# How a minibinder sat on the Obg domain

The starting design was a helical minibinder of 63 residues, which lay with its first and third helices against the Obg domain of the GTPase Obg from Methylacidiphilum infernorum.

Target sequence: MFTDYVRILAKAGKGGNGCISFCREAFRPHGGPDGGDGGKGGDVILEVNPQLSDLSHFLFSPHQFAEDGQPGKGQKRKGRDGKNLKLEVPPGVVVYQLDPNRIFHSSRDLLPIPKPGEPLKKIGELIEPGMRFILCKGGKGGRGNFQFRSPINQSPRYCEEGEEGQSGQFLLELKTI

Starting binder: NDDDFSEADKRSAIRFIKRMLASDLKNPDAEIEKYRKKHGASEDEIELLKEYFAFVEAMRRQR

Predicted starting complex, target first:
Amino acid sequence: MFTDYVRILAKAGKGGNGCISFCREAFRPHGGPDGGDGGKGGDVILEVNPQLSDLSHFLFSPHQFAEDGQPGKGQKRKGRDGKNLKLEVPPGVVVYQLDPNRIFHSSRDLLPIPKPGEPLKKIGELIEPGMRFILCKGGKGGRGNFQFRSPINQSPRYCEEGEEGQSGQFLLELKTI
Amino acid sequence: NDDDFSEADKRSAIRFIKRMLASDLKNPDAEIEKYRKKHGASEDEIELLKEYFAFVEAMRRQR
Repeated sequence: MFTDYVRILAKAGKGGNGCISFCREAFRPHGGPDGGDGGKGGDVILEVNPQLSDLSHFLFSPHQFAEDGQPGKGQKRKGRDGKNLKLEVPPGVVVYQLDPNRIFHSSRDLLPIPKPGEPLKKIGELIEPGMRFILCKGGKGGRGNFQFRSPINQSPRYCEEGEEGQSGQFLLELKTI
Repeated sequence: NDDDFSEADKRSAIRFIKRMLASDLKNPDAEIEKYRKKHGASEDEIELLKEYFAFVEAMRRQR
């Protein structure tokens, strides 16, 4: 007998903010906009590893957070994308999304218990070796002020904030043959 | 939170969990108390084991 069920809280990375910046040129004390875009937040990705036999590696690691994207910089430099978080599972895992109105209430957040009779929404199956499933998609990076230059606004003093990544609570079920 | 326990403690707990699941969770309170005495487990670790076994038992009854 092995670990059949685990619950995880997964959160993809936030996109990095765009930058507000202005370049300096010779003989021009006030340059044009050069703020770069923020990077994309990292995804949370499930991947089948046939060398794994159960889900026990999640028992003490229920919080699965991908890296945020980095903010944009001056000189039109884009912020670095956040690293994806790869979560390995054995073959035969079924993924359920839990009710987004449910919150982890345990101070340890290891083993939340679903309400009796709560419906489980199946969102995927991970069967074949090397199969991948995007559990949570990273947030889009915000545009820097360089992107907002126009004939009527040659020096924009605004940018976009990065977008939040997807998040949710998920139940992983290992089905035995 | 995920790093509240040493890697050795995590391995011990995982082995205990697997043994209990193989026994279909027979006498969980008694077995948890034996585990506490043998490994000196903290109250926090014991609570986690109880919550996990209650969770698995509930899920297995639904199948």

All structures here were modelled, and all binding effects were predicted from those models rather than measured.

The binder's F5, in the N-terminal loop, joined K10, A13 and I14 of helix 1 around target F60. Further along, I17 rested on target L59 and K18 formed a salt bridge with target D54. On helix 3, D44 and L48 met target R108, while Y52 lay against target L59 and hydrogen bonded to the backbone of target Y5. Binder F55 and M59 covered a hydrophobic patch made of the target's Y5, I113, P114, L120 and L171. Beyond them, R60 and R63 paired with target D4 and E173, respectively.

Each step applied one or more swaps to the current lead, meaning the best binder so far.

## Helix 3 and the two ends of the binder

Step 1 swapped Y to W at position 52, and the variant was predicted to underperform the starting design. The tyrosine had combined a backbone hydrogen bond to target Y5 with packing against target L59. Tryptophan is bulkier and may have fitted this spot poorly, but the variant could not be placed reliably, so its contacts were unknown. The swap was dropped.

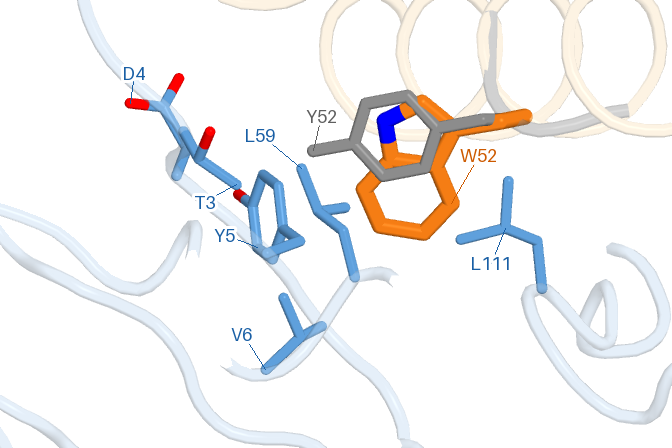
Y to W at position 52, overlaid on the earlier pose, with the old side chain in gray, the new one in orange and target residues including Y5 and L59 in blue. In every panel, a dashed line is a polar contact in that particular model; the text goes by what most predictions agree on, which may be fewer bonds.

Step 2 combined N to S at position 1, D to Y at position 2 and I to T at position 14, which raised the predicted affinity. In the N-terminal loop, D2 had only grazed the target, whereas Y2 packed against target F60 and P62. S1 made no lasting contact, and T14 gave up the isoleucine's packing on target F60. Elsewhere, binder I17 reached target F60, K18 hydrogen bonded to target S56, and E51 met target I113. An aromatic ring suits a phenylalanine and proline surface, though no swap was tested alone. All three were carried forward.

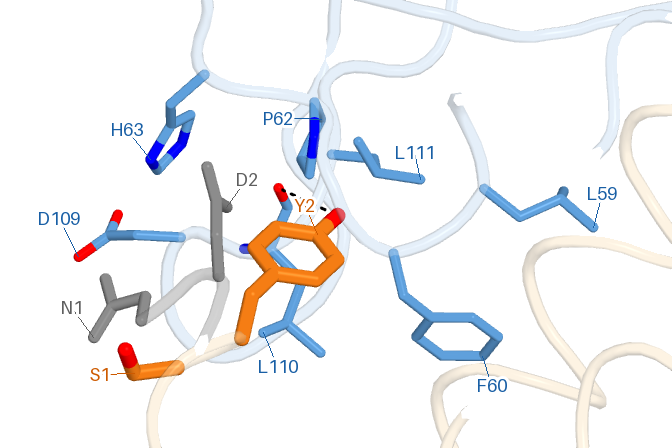
D to Y at position 2 and N to S at position 1, with target F60, P62 and H63.

Step 3 changed Q to R at position 62, and modelled binding was enhanced. The glutamine, at the end of helix 3, had no steady partner. Arginine hydrogen bonded to the backbone of target K115 and E118 and lay against target L120. Its length and hydrogen-bond donors probably let it engage a loop that glutamine could not hold. This became the current lead.

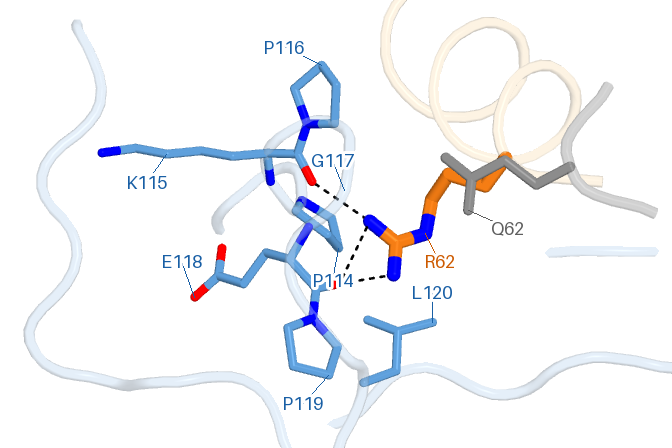
Q to R at position 62, beside the target loop from P114 to L120.

## The target strand from Y5 to R7, and the region around D54

For step 4, Y to H at position 52, the computation gave essentially unaltered binding. Histidine lost the backbone hydrogen bond to target Y5 and only brushed target R7 and L59, and nearby helix 3 packing thinned. Meanwhile, binder D3 picked up target H63 and T14 settled on target L59. Those gains may have offset the losses, so the tyrosine's hydrogen bond did not appear indispensable. The current lead kept Y52.

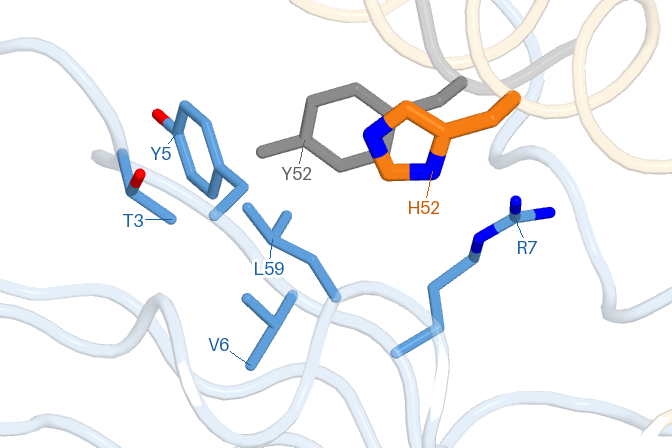
Y to H at position 52, with target Y5, R7 and L59.

According to the prediction, step 5, E to M at position 51, made the binder much worse at holding the target. This helix 3 glutamate had formed a salt bridge with target R7 and leaned on target L110. Methionine can pack but offers arginine no opposite charge, which was a plausible cause. No dependable pose emerged to check that against, and E51 stayed.

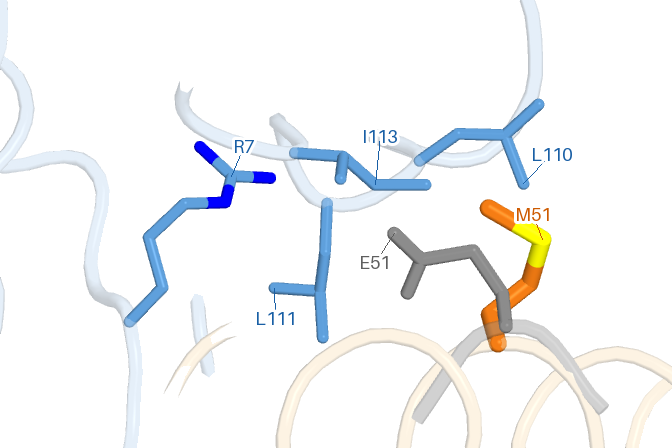
E to M at position 51, with target R7, L110 and I113.

After step 6, L to W at position 48 plus Y to M at position 52, predicted binding was far worse than that of the current lead. L48 had only skimmed target L110, while Y52 had engaged target Y5 and L59. The variant had no trustworthy placement. Added bulk at 48, loss of the ring at 52, or both could have been responsible, and neither swap was kept.

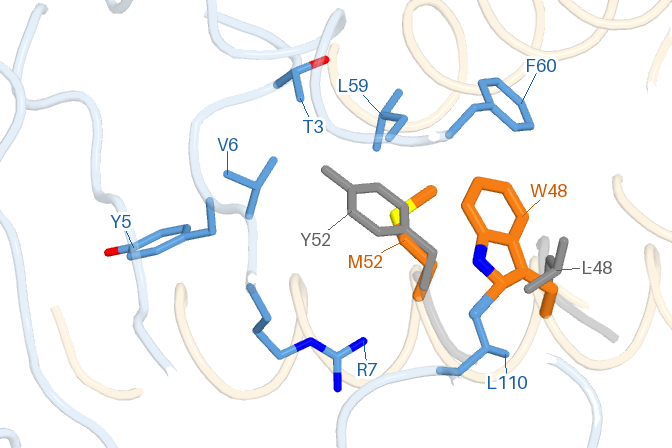
L to W at position 48 and Y to M at position 52, with target Y5, L59, F60 and L110.

Step 7 swapped F to V at position 55 and was predicted to underperform the current lead by a wide margin. F55 had sat among the target's Y5, V6, R7, I113 and L171. The valine variant's pose was uncertain, but a short, branched side chain probably could not span that patch, and valine is also less comfortable in a helix. F55 remained.

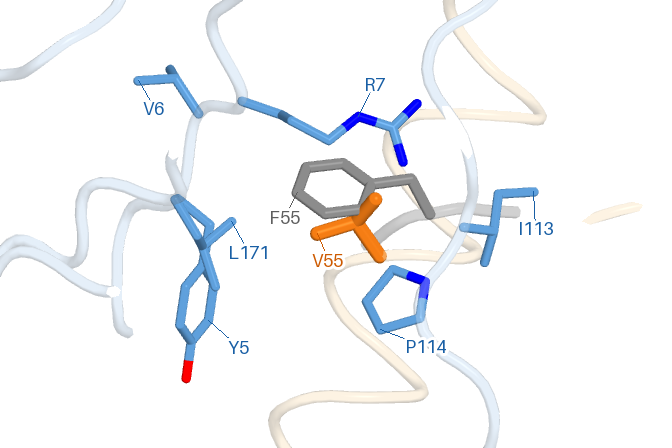
F to V at position 55, with target Y5, V6, R7, I113 and L171.

Step 8, K to V at position 18, sharply lowered the expected affinity. From helix 1, the lysine had packed against target F2 and paired with target D54. Valine, short and uncharged, made only glancing contacts there, and binder E51 also lost its hold on target R7 and L110. The site seemed to call for both reach and positive charge, and the swap was discarded.

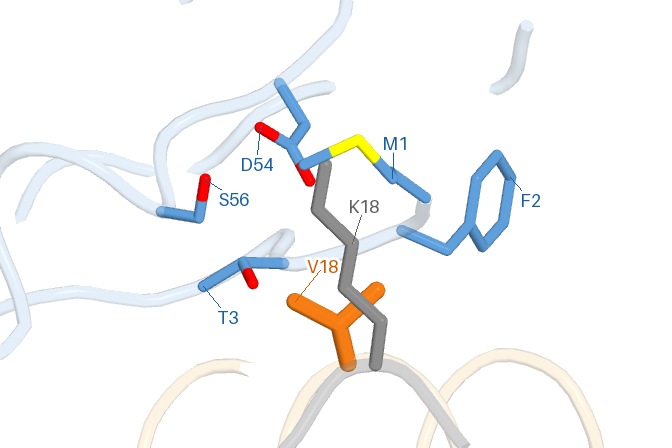
K to V at position 18, with target F2, D54 and S56.

Step 9 changed F to D at position 55, and modelled binding was diminished. Aspartate still touched target R7 and I113 and even formed a salt bridge with that arginine, but it no longer covered target Y5, V6 or L171. The binder shifted, and its Y52 traded the backbone bond to target Y5 for a bond to target D4. A new charge pair apparently could not replace the ring's broad packing, so the current lead stood.

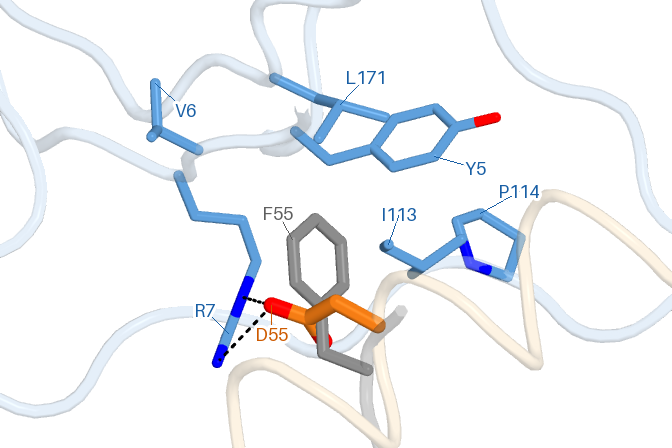
F to D at position 55, with target Y5, R7, I113 and L171.

For step 10, Y to W at position 52, now made in the current lead, the computation gave much weaker binding. Tryptophan kept the packing on target L59 but lacked the hydrogen bond to target Y5. Binder V56 also came off target Y5, and R60 lost its salt bridge with target D4. Since histidine had shed the same hydrogen bond at no clear cost, bulk was the likelier problem. Tyrosine was retained.

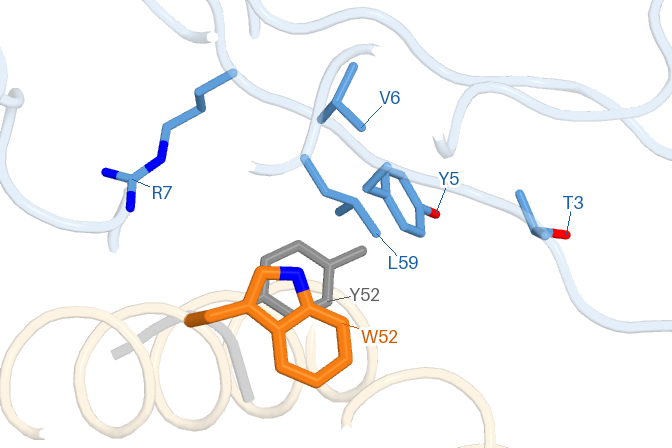
Y to W at position 52, with target T3, Y5, R7 and L59.

## The N-terminal loop and helix 1

According to the prediction, step 11, S to D at position 1, made the binder better at holding the target. Serine had found no stable contact. Aspartate rested against target S61 and hydrogen bonded with target H63, with the backbone of each residue taking part. Binder L48 also gained target F60, while Y2 let go of target D109. Fastening a loose chain end to a target strand probably accounted for the gain, and D1 joined the current lead.

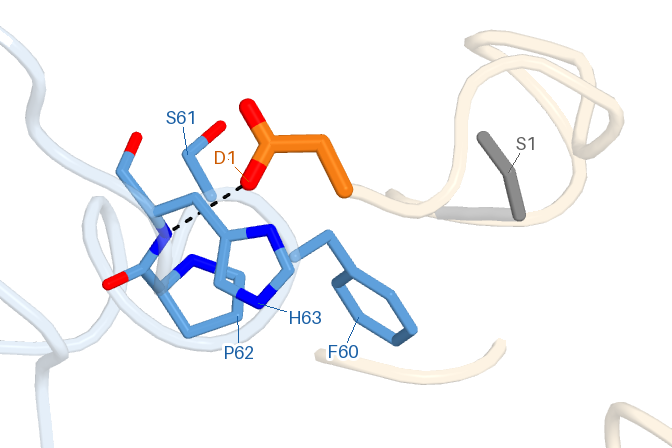
S to D at position 1, with the old binder overlaid on the new pose beside target F60, S61, P62 and H63.

After step 12, K to Q at position 10, predicted binding was worse than that of the current lead. Both side chains packed against target F60, so the local contacts did not explain the result. Further along helix 1, K18 lost its salt bridge with target D54, which may have contributed. K10 stayed.

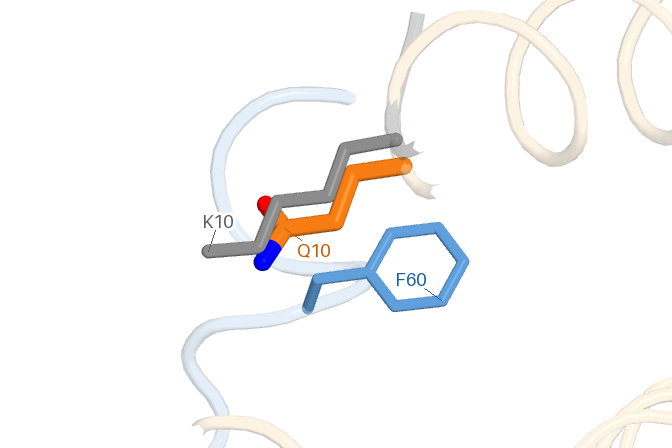
K to Q at position 10, beside target F60.

Step 13 swapped L to I at position 21 and was predicted to fall short of the current lead. Leucine had rested on target T3, whereas isoleucine rested on target F2. Across the interface, binder V56 lost target Y5, and R60 and R63 lost their salt bridges with target D4. Branching closer to the backbone may have altered how helix 1 met the target's N-terminus. The swap was not kept.

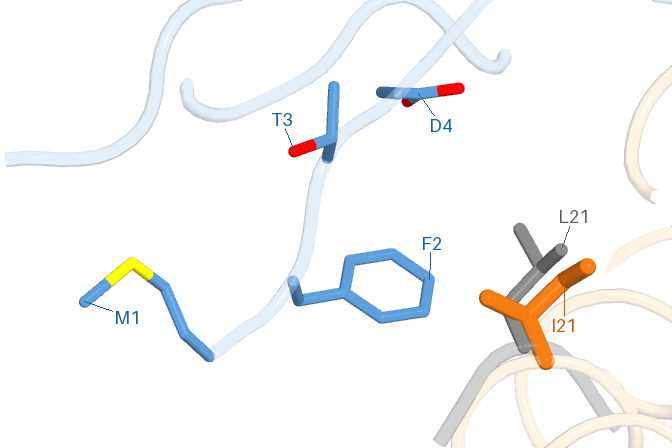
L to I at position 21, with target M1, F2, T3 and D4.

Step 14, K to R at position 18, lowered the computed affinity. Arginine preserved the salt bridge with target D54 and added packing on target F2 and S56, while binder L21 and A22 also met target F2. However, binder D1 came away from target S61 and H63. Positive charge alone was evidently not enough, and the larger group may have gained local contacts at the expense of distant ones. Lysine remained.

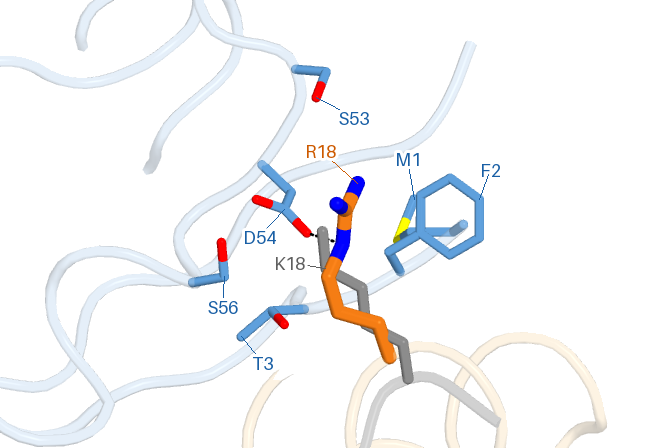
K to R at position 18, with target F2, D54 and S56.

## Both helices against the target's loops

Step 15 combined L to P at position 48, M to R at position 59 and R to K at position 62, and modelled binding was greatly diminished. P48 touched target L110 instead of F60. R59 kept target Y5 and paired with target E173, but gave up methionine's packing on target P114 and L171. K62 held none of the arginine's loop contacts. The binder shifted, and its D1 left target S61 and H63. Proline may also have distorted helix 3, but the effects could not be separated, and the whole set was dropped.

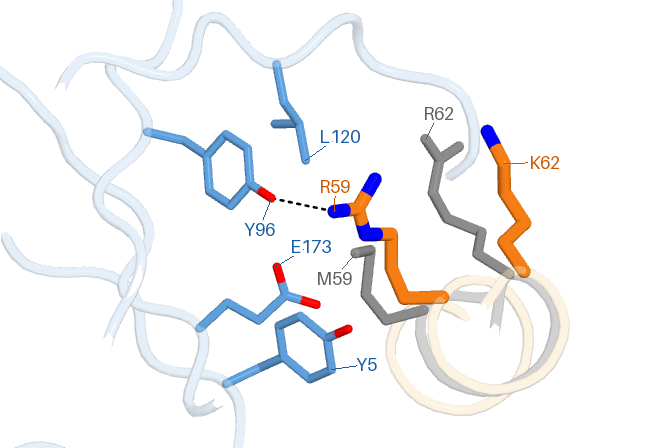
M to R at position 59 and R to K at position 62, with the old binder overlaid on the new pose near target Y5, L120 and E173.

For step 16, L to T at position 21, the computation gave weaker binding. The smaller, more polar threonine lost target T3 and found no steady replacement. Helix 1 gained contacts around target L59 and F60, but binder D1 detached from target S61 and H63. Together with the isoleucine result, this suggested that leucine's shape suited the position better than a beta-branched one. L21 stayed.

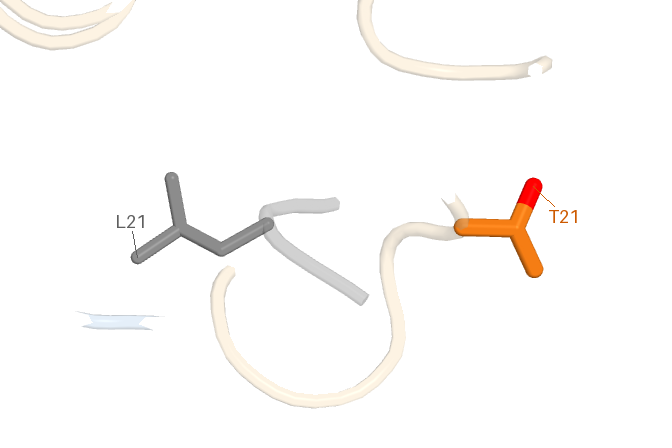
L to T at position 21, with the old binder overlaid on the new pose and no target residue close enough to draw.

According to the prediction, step 17, K to F at position 10 with R to Y at position 62, made the binder far worse at holding the target. K10 had lain against target F60, and R62 had bonded to the backbone of target K115 and E118. Tyrosine was unlikely to reproduce that arrangement, but with paired swaps and no reliable pose, the cause remained open. Neither was adopted.

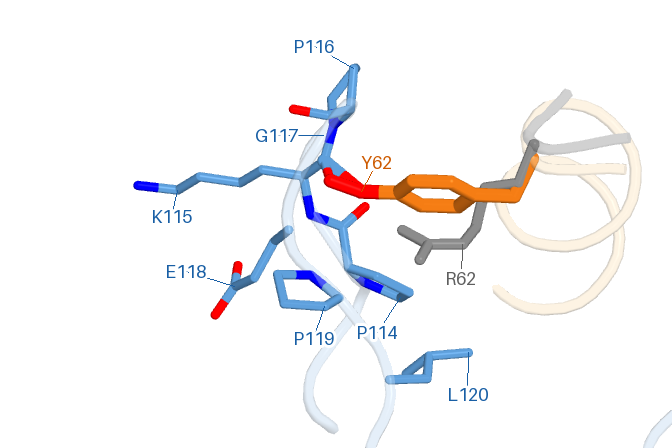
R to Y at position 62, with target K115, E118 and L120.

After step 18, L to F at position 48 with E to D at position 51, predicted binding was better than that of the current lead. Leucine had packed on target F60, and phenylalanine covered target L59 as well. Aspartate kept the salt bridge with target R7 and added contact with target L110. Binder D1 also packed against target H63, and F55 reached target P114. Wider hydrophobic coverage with the charge pair intact was a reasonable explanation, although neither swap could be credited alone. Both were carried forward.

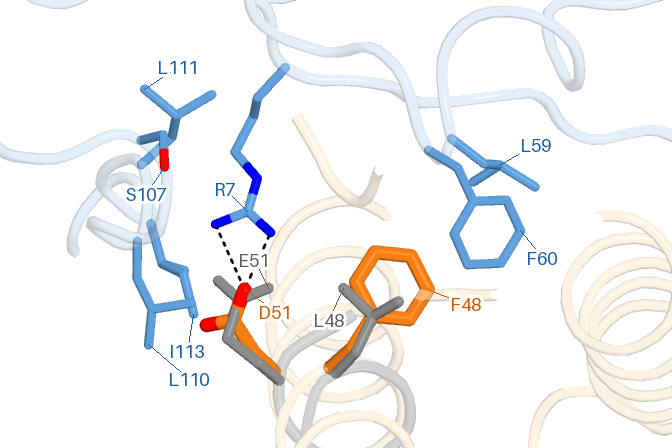
L to F at position 48 and E to D at position 51, with target R7, L59, F60 and L110.

Step 19 paired L to I at position 21 with F to N at position 48 and was predicted to trail the current lead by a long way. I21 packed on target F2, which leucine had only brushed. N48 lost the ring's contacts with target L59 and F60, and binder D1 slipped off target S61 and H63. A small polar residue probably suited that greasy surface poorly, though isoleucine at 21 had also been unfavorable alone. Both swaps were discarded.

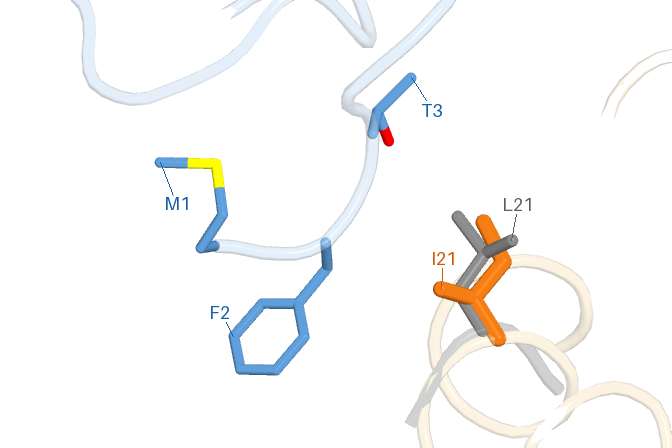
L to I at position 21, with target M1, F2 and T3.

## The interface as a whole

The best design came from step 18 and was predicted to bind far better than the start. It differed from the starting binder in carrying D1, Y2, T14, F48, D51 and R62.

Final binder: DYDDFSEADKRSATRFIKRMLASDLKNPDAEIEKYRKKHGASEDEIEFLKDYFAFVEAMRRRR

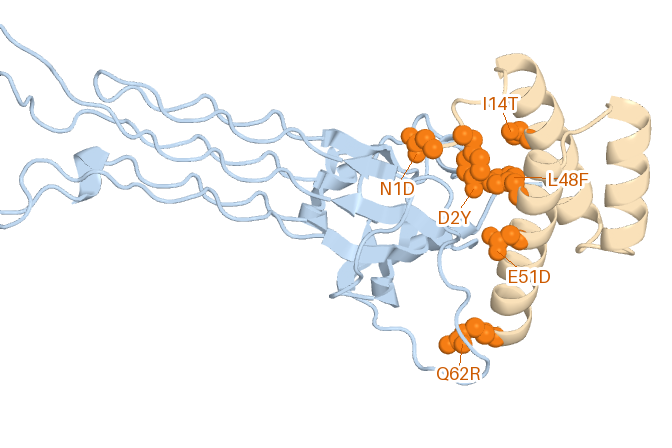
The final complex, with the target in pale blue, the binder in pale orange and the side chains that differ from the start as orange spheres.

The predictions favored an aromatic face on helix 3, with F55 over the target's Y5, I113 and L171, Y52 beside target Y5 and L59, and F48 across target L59 and F60. Around that face, they favored an acidic residue at 51 for target R7 and lysine at 18 for target D54. At the binder's ends, they favored aspartate at 1 bonding to target H63 and arginine at 62 bonding to the backbone of target K115 and E118. F48 and Y2 both offered rings to target F60, although each arrived alongside other swaps.

The things to avoid, by the same predictions, were small side chains at 55, tryptophan at 52 (where histidine was tolerated), and hydrophobic replacements for the charges at 18 and 51. Even mild changes, such as glutamine at 10, arginine at 18 or isoleucine at 21, lowered the expected affinity, and each came with lost contacts elsewhere. The models favored side chains that fitted their own site while leaving both ends of the binder attached.